Researcher: The target is 3-hydroxydecanoyl-[acyl carrier protein] dehydratase from Bacteroidota: MHTNKESIENLLPHRSPFLFVDEILSVTEDEIIGYKTFGEECSWLSGIFPEHNIIPGTILIESLAQCGGAGMRLLKDTNGLFGLASIESATFLKAATFHTPIKYVIKNIRLSDKLVKQSGIAFINDEALLEATWVCVRIS

The starting binder is a nanobody: EVQLVESGGGLVQPGRSLTLSCAASGFTVSTNLLGWYRQAPGKQRELVAAIGRGLTSYADSVKGRFTISRDNAKNSIYLQMNSLRPEDTALYYCAAFPKGETDKYWGQGTQVTVSS

Folding the sequences together gives this model.
């Protein structure tokens, strides 16, 4: 199962400039696969390290969580707004750069009406750049 | 109010075809994301197919056999189900994801039973 960027706005409340998922390629009970390429629409992020073409690590965690949330919206018949409640672990292995596709592979650990726990790995050029585990909770 | 009404389910033999319909009201199908889901007895509801602007997508278990489509004039979506198998037996639901909504909307479902 996969969606394009316009359909992502049907799954998530987030909008430009704070929407960091381009596409969902696959959604199953166990796994969500998606992509983001940070392009000119995200150029404001370059301010963390001017002239170094690097995406902030915390933004990559947000992007992973948005991808997981979009997939969960397709998988579950729950309603409401979910927000990031905790980041249980995060390990940054490599810097991510603008204009290069980043692949997200997300595992569903615990899925309920009010709580979603997921882990994910972000890849750039088939190399892992970030591993994280996080929890989102229903806030409305 | 958003409403979704499914129809077209029935009892069919393996290898046969069915077309499901979902009529929508309260929002415009052509500009929104919709999907077909199914729930077999004792199982969780699973996504079967989705349709958005310029995109159609399918679960691996139905690729090549099922086709999602829409008719904007009738504000409806369809699921053409070919080469039906006993494991396709389920209650089939239409769902909608209107922009600006935090809620997903569901129809009441239409039963598909594949049995010899």
């Amino acid at each position: 199962m996969h969606t394009n960027k316009e359909s992502i706005e049907n799954l998530l409340p987030h909008r430009s400039p704070f929407l960091f998922v381009d596409e969902i390629l696959s959604v199953t009970e166990d796994e969500i696969i998606g992509y983001k390429t940070f392009g000119e629409e995200c150029s404001w992020l370059s301010g963390i390290f001017p002239e170094h073409n690097i995406i902030p690590g915390t933004i990559l965690i947000e992007s992973l969580a948005q991808c997981g949330g979009a997939g969960m919206r397709l998988l579950k018949d729950t309603n409401g707004l979910f927000g990031l409640a905790s980041i249980e672990s995060a390990t940054f292995l490599k810097a991510a750069t603008f204009h290069t596709p980043i692949k997200y592979v997300i595992k569903n650990i615990r899925l309920s009406d009010k709580l979603v726990k997921q882990s994910g790995i972000a890849f750039i050029n088939d190399e892992a750049l970030l591993e994280a585990t996080w929890v989102c909770v229903r806030i409305s | 109010e958003v409403q979704l009404v499914e129809s077209g389910g029935g009892l069919v033999q393996p290898g046969r075809s069915l077309t499901l319909s979902c009529a929508a009201s309260g929002f415009t199908v052509s500009t929104n994301l919709l999907g077909w889901y199914r729930q077999a007895p004792g199982k969780q509801r699973e996504l079967v197919a989705a349709i958005g602007r310029g995109l159609t997508s399918y679960a691996d278990s139905v690729k090549g056999r099922f086709t999602i489509s829409r008719d904007n004039a009738k504000n409806s979506i369809y699921l053409q189900m070919n080469s039906l198998r006993p494991e396709d037996t389920a209650l089939y639901y239409c769902a909608a994801f209107p922009k600006g909504e935090t809620d997903k909307y569901w129809g009441q479902g239409t039963q598909v039973t594949v049995s010899s």

Where do they meet?

Modeller: The nanobody covers the target's N-terminal region, including a helix bearing Glu6, Asn10 and Leu11, and a second helix that runs through Arg73 and Leu74 into a loop. Numbering is sequential along each chain, with no antibody scheme. All structures and outcomes here are computed, and only experiments could confirm them.

Researcher: Could p.Arg53Lys cost the binder some of its grip on the target?

Modeller: No, the predicted grip tightens. In CDR2, Arg53 forms a salt bridge with the target's Glu6, and its backbone hydrogen-bonds to Asn4. Lysine keeps both and also rests against Glu6, so the shorter cation may fit more snugly. The binder's Trp106 gains a hydrogen bond to target Asp77 too. This variant becomes the working design.

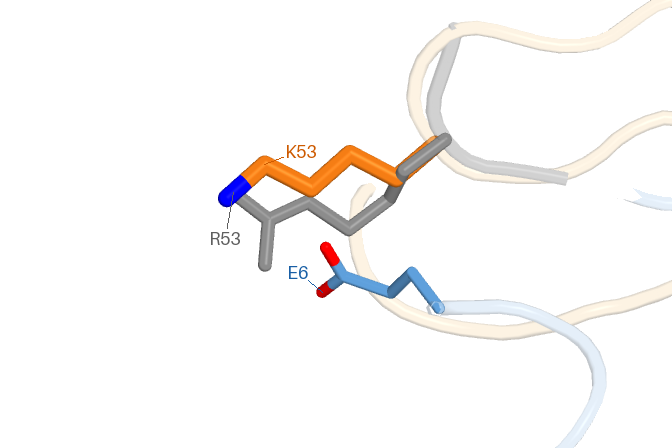
The p.Arg53Lys site beside target Glu6, with the old side chain gray, the new one orange and the target's residues blue. In every panel, a dashed line is a polar contact in that particular model; the description keeps to bonds found in a majority of the models.

Researcher: Is p.Pro98Leu a neutral change as far as binding goes?

Modeller: Yes, it is predicted to be neutral. Either residue at this CDR3 position only grazes target Asn10, which probably leaves the side chain little to contribute. Some contacts shift elsewhere to no net effect, and the working design keeps proline.

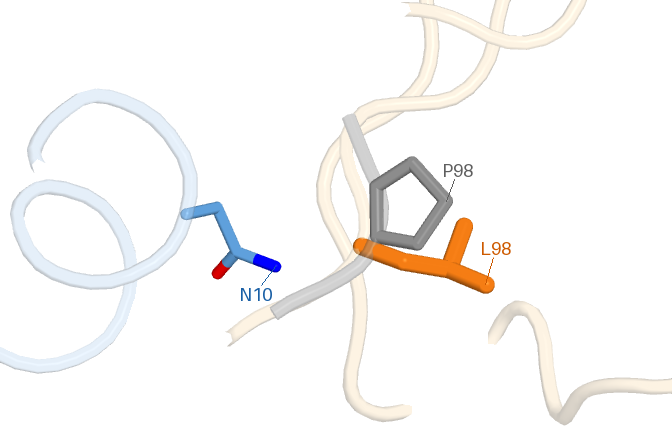
The p.Pro98Leu site near target Asn10.

Researcher: True or false: compared with the working design, p.Lys104Asp changes binding very little.

Modeller: False; predicted binding deteriorates sharply. Lys104, in CDR3, hydrogen-bonds to the backbone of target Arg73 and Lys76, while its own backbone bonds to Asn79. The variant cannot be placed reliably, so its contacts are unknown. A short, negative aspartate presumably cannot replace an amine that donates hydrogen bonds to carbonyls at a helix end.

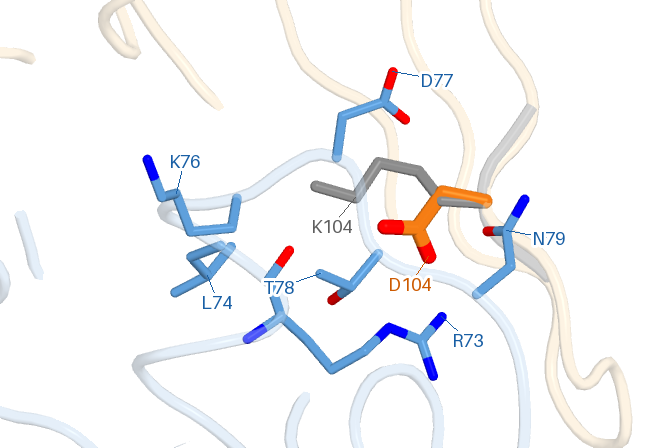
The p.Lys104Asp variant laid onto the earlier pose, by target Arg73, Lys76 and Asn79.

Researcher: Would p.Leu33Gln leave the nanobody binding any differently?

Modeller: Yes, far more weakly, by prediction. Leu33 in CDR1 lies against Ser7, Asn10 and Leu11 of the target's first helix. With glutamine, no dependable binding arrangement emerges. The likely trouble is burying a polar amide beside Leu11, whose side chain cannot replace the hydrogen bonds to water that the amide gives up.

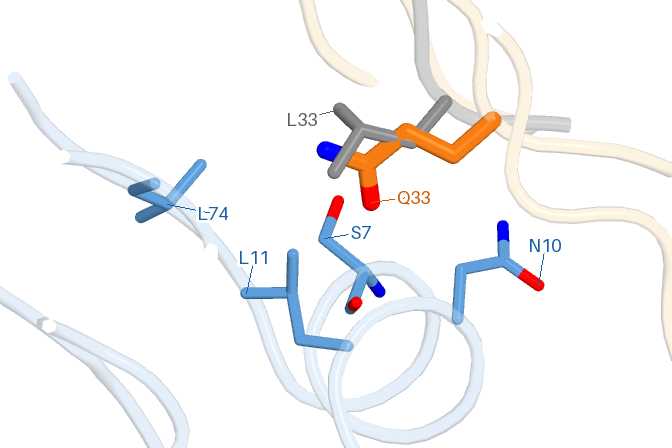
The p.Leu33Gln site with target Ser7, Asn10, Leu11 and Leu74.

Researcher: Categorise p.Lys104Phe: affinity-enhancing, affinity-reducing or affinity-neutral.

Modeller: Strongly affinity-reducing in the prediction, and the pose is uncertain. Phenylalanine brings no negative charge, yet it cannot donate lysine's hydrogen bonds to the target backbone either. Taken with aspartate, that points to the missing amine as the shared problem.

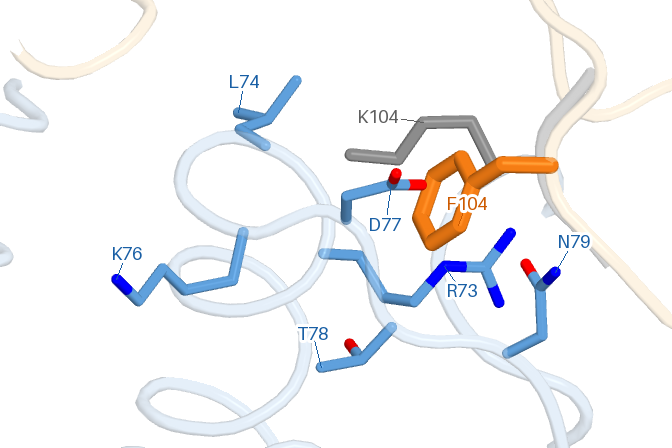
The p.Lys104Phe variant laid onto the earlier pose, by target Arg73, Lys76 and Asn79.

Researcher: Could p.Lys53Pro loosen the binder's hold?

Modeller: Yes, the modelled hold loosens. Proline retains the backbone hydrogen bond to target Asn4 and still touches Glu6, but the salt bridge is gone. Elsewhere, binder Leu33 leaves target Ser7, and binder Arg45 gains a salt bridge to Asp77. Since arginine and lysine both pair with Glu6, positive charge seems useful here. Lys53 stays.

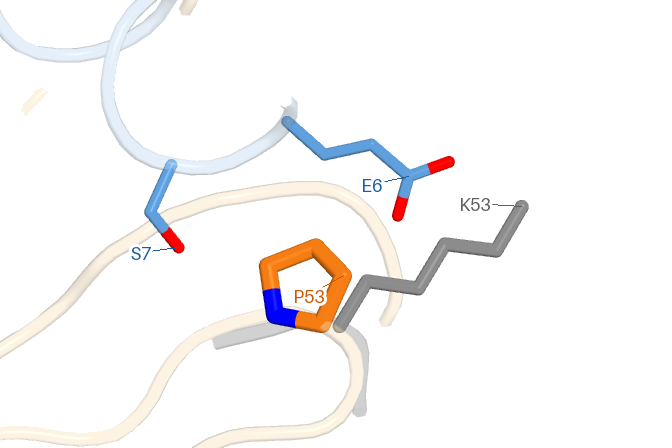
The p.Lys53Pro site with target Glu6 and Ser7.

Researcher: Is p.Phe97Ser neutral for binding?

Modeller: No, it is predicted to be highly detrimental. Phe97 in CDR3 spans both target helices, contacting Asn10, Leu11, Arg73 and Leu74, with a backbone hydrogen bond to Asn10. The serine variant has no trustworthy pose. So small and polar a side chain would probably leave that partly hydrophobic patch uncovered.

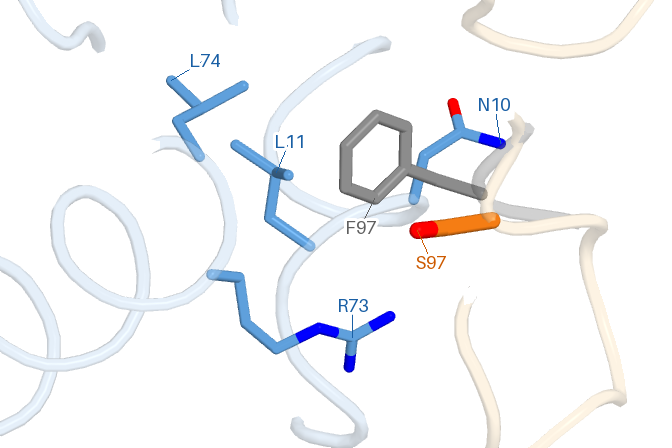
The p.Phe97Ser variant laid onto the earlier pose, by target Asn10, Leu11, Arg73 and Leu74.

Researcher: True or false: p.Ser57Val makes very little difference to binding.

Modeller: False; predicted binding improves greatly. Ser57 in CDR2 sits against target Met1 and His2, hydrogen-bonding to the His2 backbone. Valine instead lies at the fringe of Ser26, Val27 and Leu74. The backbone bond from binder Lys53 moves from target Asn4 to Ser7, binder Leu55 gains contact with Ser7, and binder Arg45 pairs with Asp77. Valine's own contacts are faint, so the benefit may come from the nanobody settling differently. Val57 joins Lys53 in the working design.

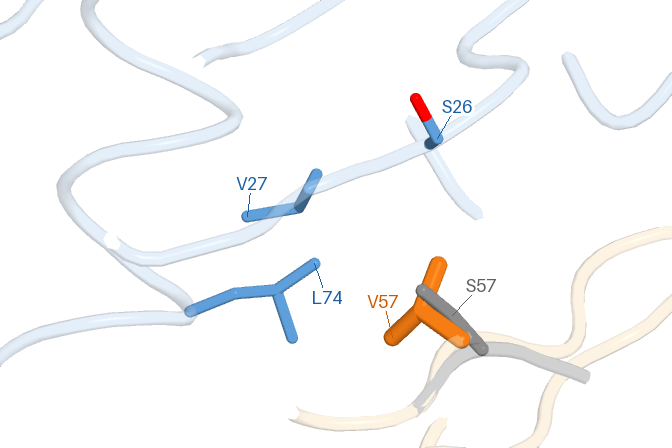
The p.Ser57Val site, with the old binder laid onto the new pose, by target Ser26, Val27 and Leu74.

Researcher: Would p.Leu33Ile make it bind any differently from the working design?

Modeller: Yes, it is expected to bind more weakly. Isoleucine keeps leucine's contacts with target Asn10 and Leu11 and adds Ser7. However, binder Phe97 loses its packing against Asn10, as does Lys53 against Glu6. Branching nearer the backbone may nudge the interface apart. Alongside the glutamine trial, this suggests that both shape and hydrophobicity matter.

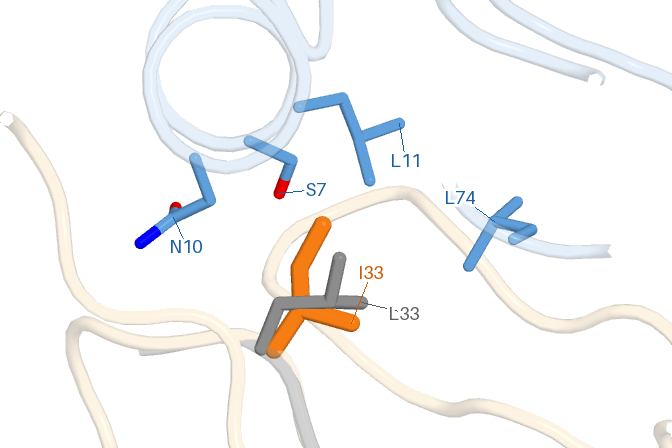
The p.Leu33Ile site with target Ser7, Asn10, Leu11 and Leu74.

Researcher: How would you categorise p.Leu55Gly + p.Lys104Leu: enhancing, reducing or neutral for affinity?

Modeller: Greatly reducing, as computed. Glycine removes the CDR2 side chain that lies against target Asn4, Ser7 and Ile24. Leucine removes the amine that now bonds to the backbone of target Arg73, Lys76 and Thr78. No reliable complex results. The other Lys104 trials suggest that its loss could suffice, but the effects of these two mutations cannot be separated.

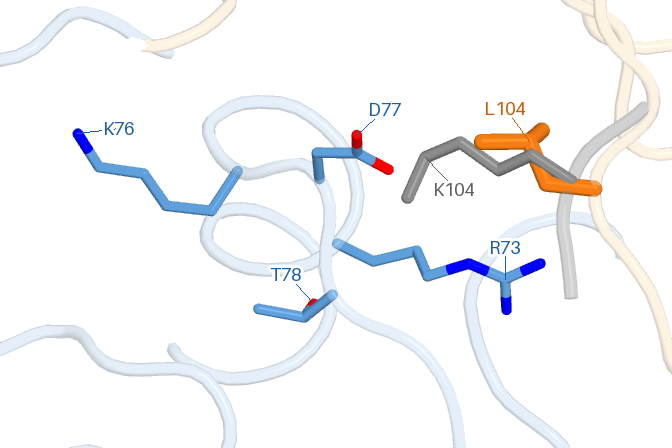
The p.Lys104Leu site, with the variant laid onto the earlier pose, by target Arg73, Lys76, Asp77 and Thr78.

Researcher: Could p.Glu101Tyr cost the binder some grip?

Modeller: Yes, the predicted grip loosens. Glu101 in CDR3 hydrogen-bonds through its backbone to target Arg73. Tyrosine trades this for packing against Leu11, Leu12, Pro13, Arg73 and Leu81 and a bond to the Gly80 backbone. Meanwhile binder Asn32 loses its hydrogen bond to Asn10, and binder Lys53 and Leu55 lose packing against Glu6 and Ile24. Accommodating the ring may cost more across CDR1 and CDR2 than it earns locally.

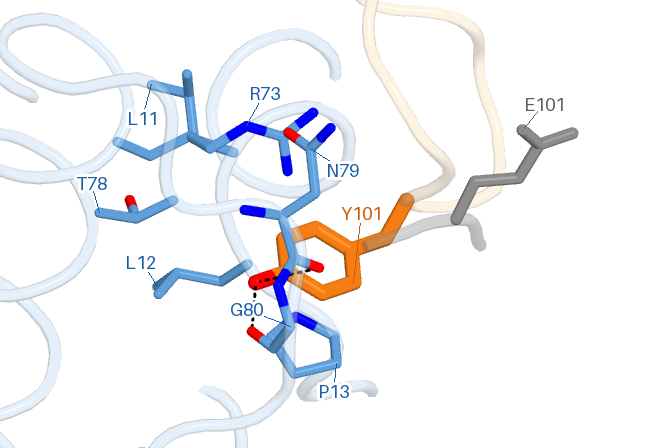
The p.Glu101Tyr site with target Leu11, Leu12, Pro13, Arg73 and Gly80.

Researcher: Is p.Asp103Glu a neutral mutation?

Modeller: Yes, modelled binding is about the same. Both acids at this CDR3 position rest against target Asn79. The charge is unchanged and the extra length finds no new partner, so Asp103 stays.

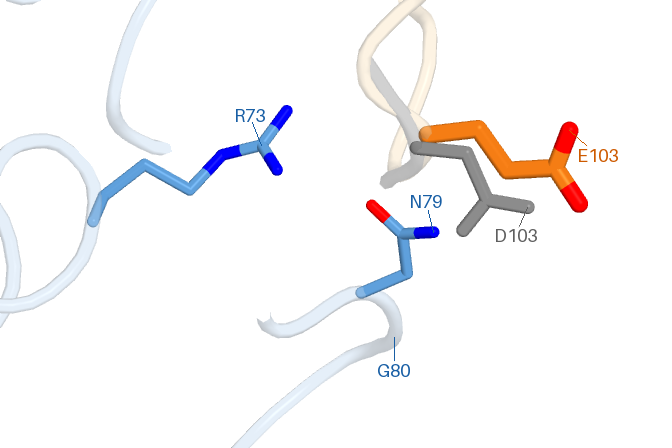
The p.Asp103Glu site with target Arg73, Asn79 and Gly80.

Researcher: True or false: p.Tyr58Thr changes binding very little.

Modeller: True, by prediction. Tyr58 in CDR2 only skims target Val27 and Thr28, and threonine makes no lasting contact. The ring apparently contributes little, but removing it gains nothing, so the working design keeps it.

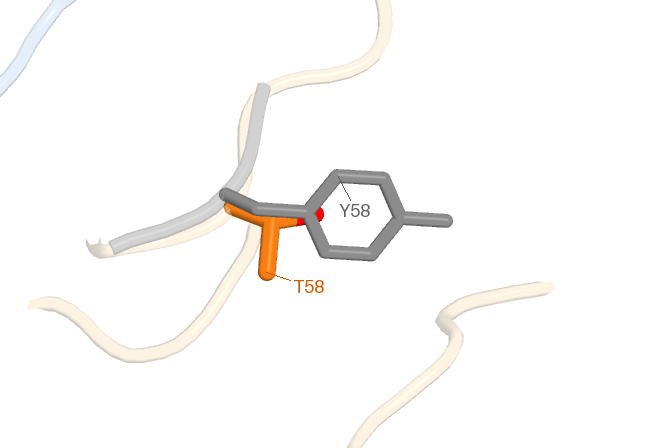
The p.Tyr58Thr site, with no target residue near enough to draw.

Researcher: Would p.Glu101Tyr + p.Lys104Asn alter how well it binds?

Modeller: Yes, predicted binding is much weaker, and the nanobody's placement is uncertain. Tyr101 is already unfavorable alone, and the larger drop suggests an added cost from losing Lys104. Asparagine can donate hydrogen bonds, but it is uncharged and probably too short to reach the carbonyls of target Arg73, Lys76 and Thr78.

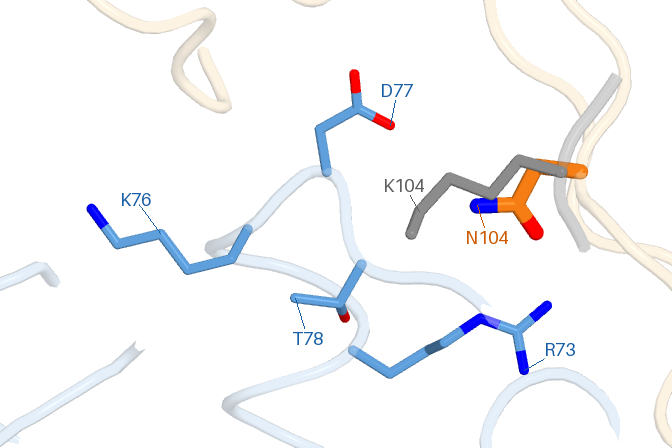
The p.Lys104Asn site, with the variant laid onto the earlier pose, by target Arg73, Lys76, Asp77 and Thr78.

Researcher: Categorise p.Phe97Tyr: does it enhance affinity, reduce it or leave it alone?

Modeller: It greatly reduces predicted affinity. Tyrosine keeps phenylalanine's contacts with target Asn10, Leu11, Arg73 and Leu74, and the only loss is the backbone bond from binder Glu101 to Arg73. The contacts do not explain so large a drop. Perhaps the added hydroxyl is crowded, or buried without a partner.

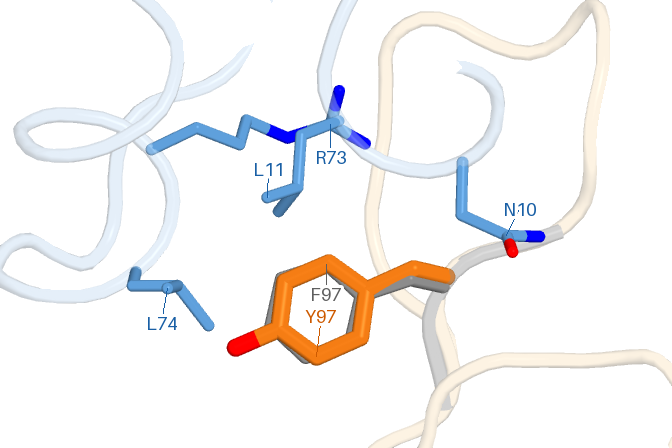
The p.Phe97Tyr site with target Asn10, Leu11, Arg73 and Leu74.

Researcher: Could p.Val57Ile + p.Pro98Leu weaken the binder's grip?

Modeller: No, the computed grip tightens. Where valine hardly reaches the target's strand, the larger isoleucine settles against Ser26 and Val27. Leu98, like proline, only brushes target Asn10. Because p.Pro98Leu alone is neutral in an earlier background, Ile57 is the likelier source of the gain, though it is not tested separately. Both enter the working design.

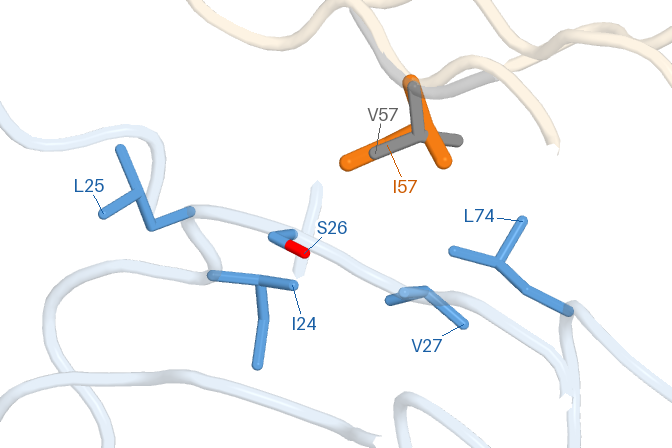
The p.Val57Ile site with target Ile24, Leu25, Ser26, Val27 and Leu74.

Researcher: Is p.Phe97Ile + p.Thr102Ile neutral as far as binding goes?

Modeller: No, it is predicted to be detrimental. Ile97 holds on to target Asn10 but no longer reaches Leu11, Arg73 or Leu74. Further along CDR3, Ile102 keeps threonine's bond to Arg73 and its packing against Gly80 and Leu81, but loses the backbone-to-backbone bond with Gly80. Framework contacts with target Leu75 and Thr28 also disappear. Either mutation could be responsible, and neither is kept.

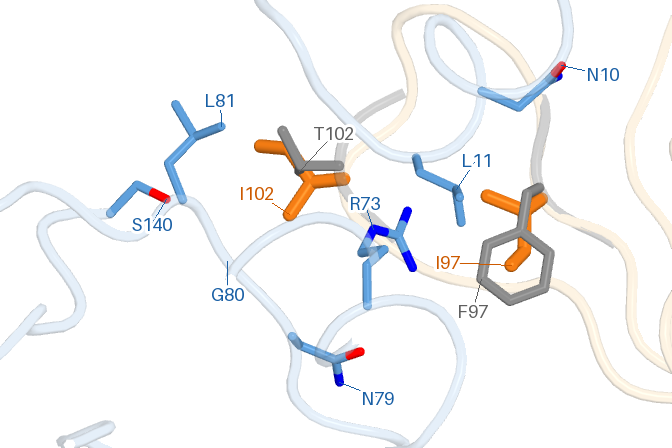
The p.Phe97Ile + p.Thr102Ile sites with target Asn10, Leu11, Arg73, Gly80 and Leu81.

Researcher: Which design comes out best overall?

Modeller: The one carrying p.Arg53Lys + p.Ser57Ile + p.Pro98Leu relative to the start. It has a confidently modelled interface and is predicted to bind far better than the starting nanobody. Its sequence is: EVQLVESGGGLVQPGRSLTLSCAASGFTVSTNLLGWYRQAPGKQRELVAAIGKGLTIYADSVKGRFTISRDNAKNSIYLQMNSLRPEDTALYYCAAFLKGETDKYWGQGTQVTVSS

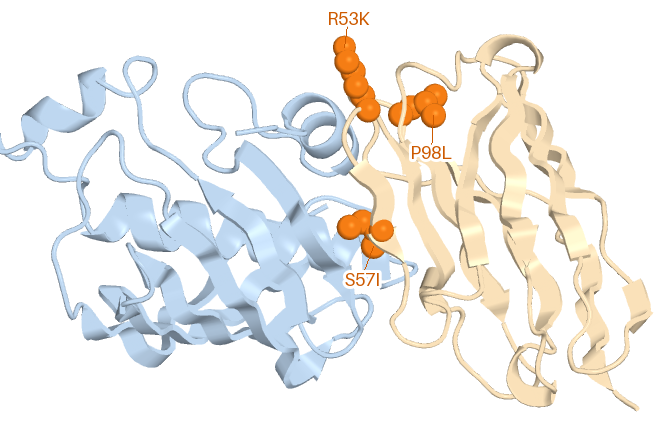
The whole final complex, with the target pale blue, the binder pale orange and the side chains that differ from the start as orange spheres.

Researcher: What does this target want from a binder?

Modeller: The predictions favor a hydrophobic center, with binder Leu33 on the first helix and Phe97 spanning both helices, and Lys104 offering its amine to the backbone around target Arg73 to Thr78. In CDR2 they favor a positive residue at 53 facing Glu6, with lysine the best of those tried, and a branched hydrophobic residue at 57 that reaches Ser26 and Val27. Binder positions 58, 98 and 103 tolerate the substitutions tried.

They argue against replacing Lys104, dropping the charge at 53, putting polar side chains at 33 or 97, and placing tyrosine at 101. Even close relatives, such as isoleucine at 33 or tyrosine at 97, fare worse, and a new contact has to be weighed against those it displaces elsewhere.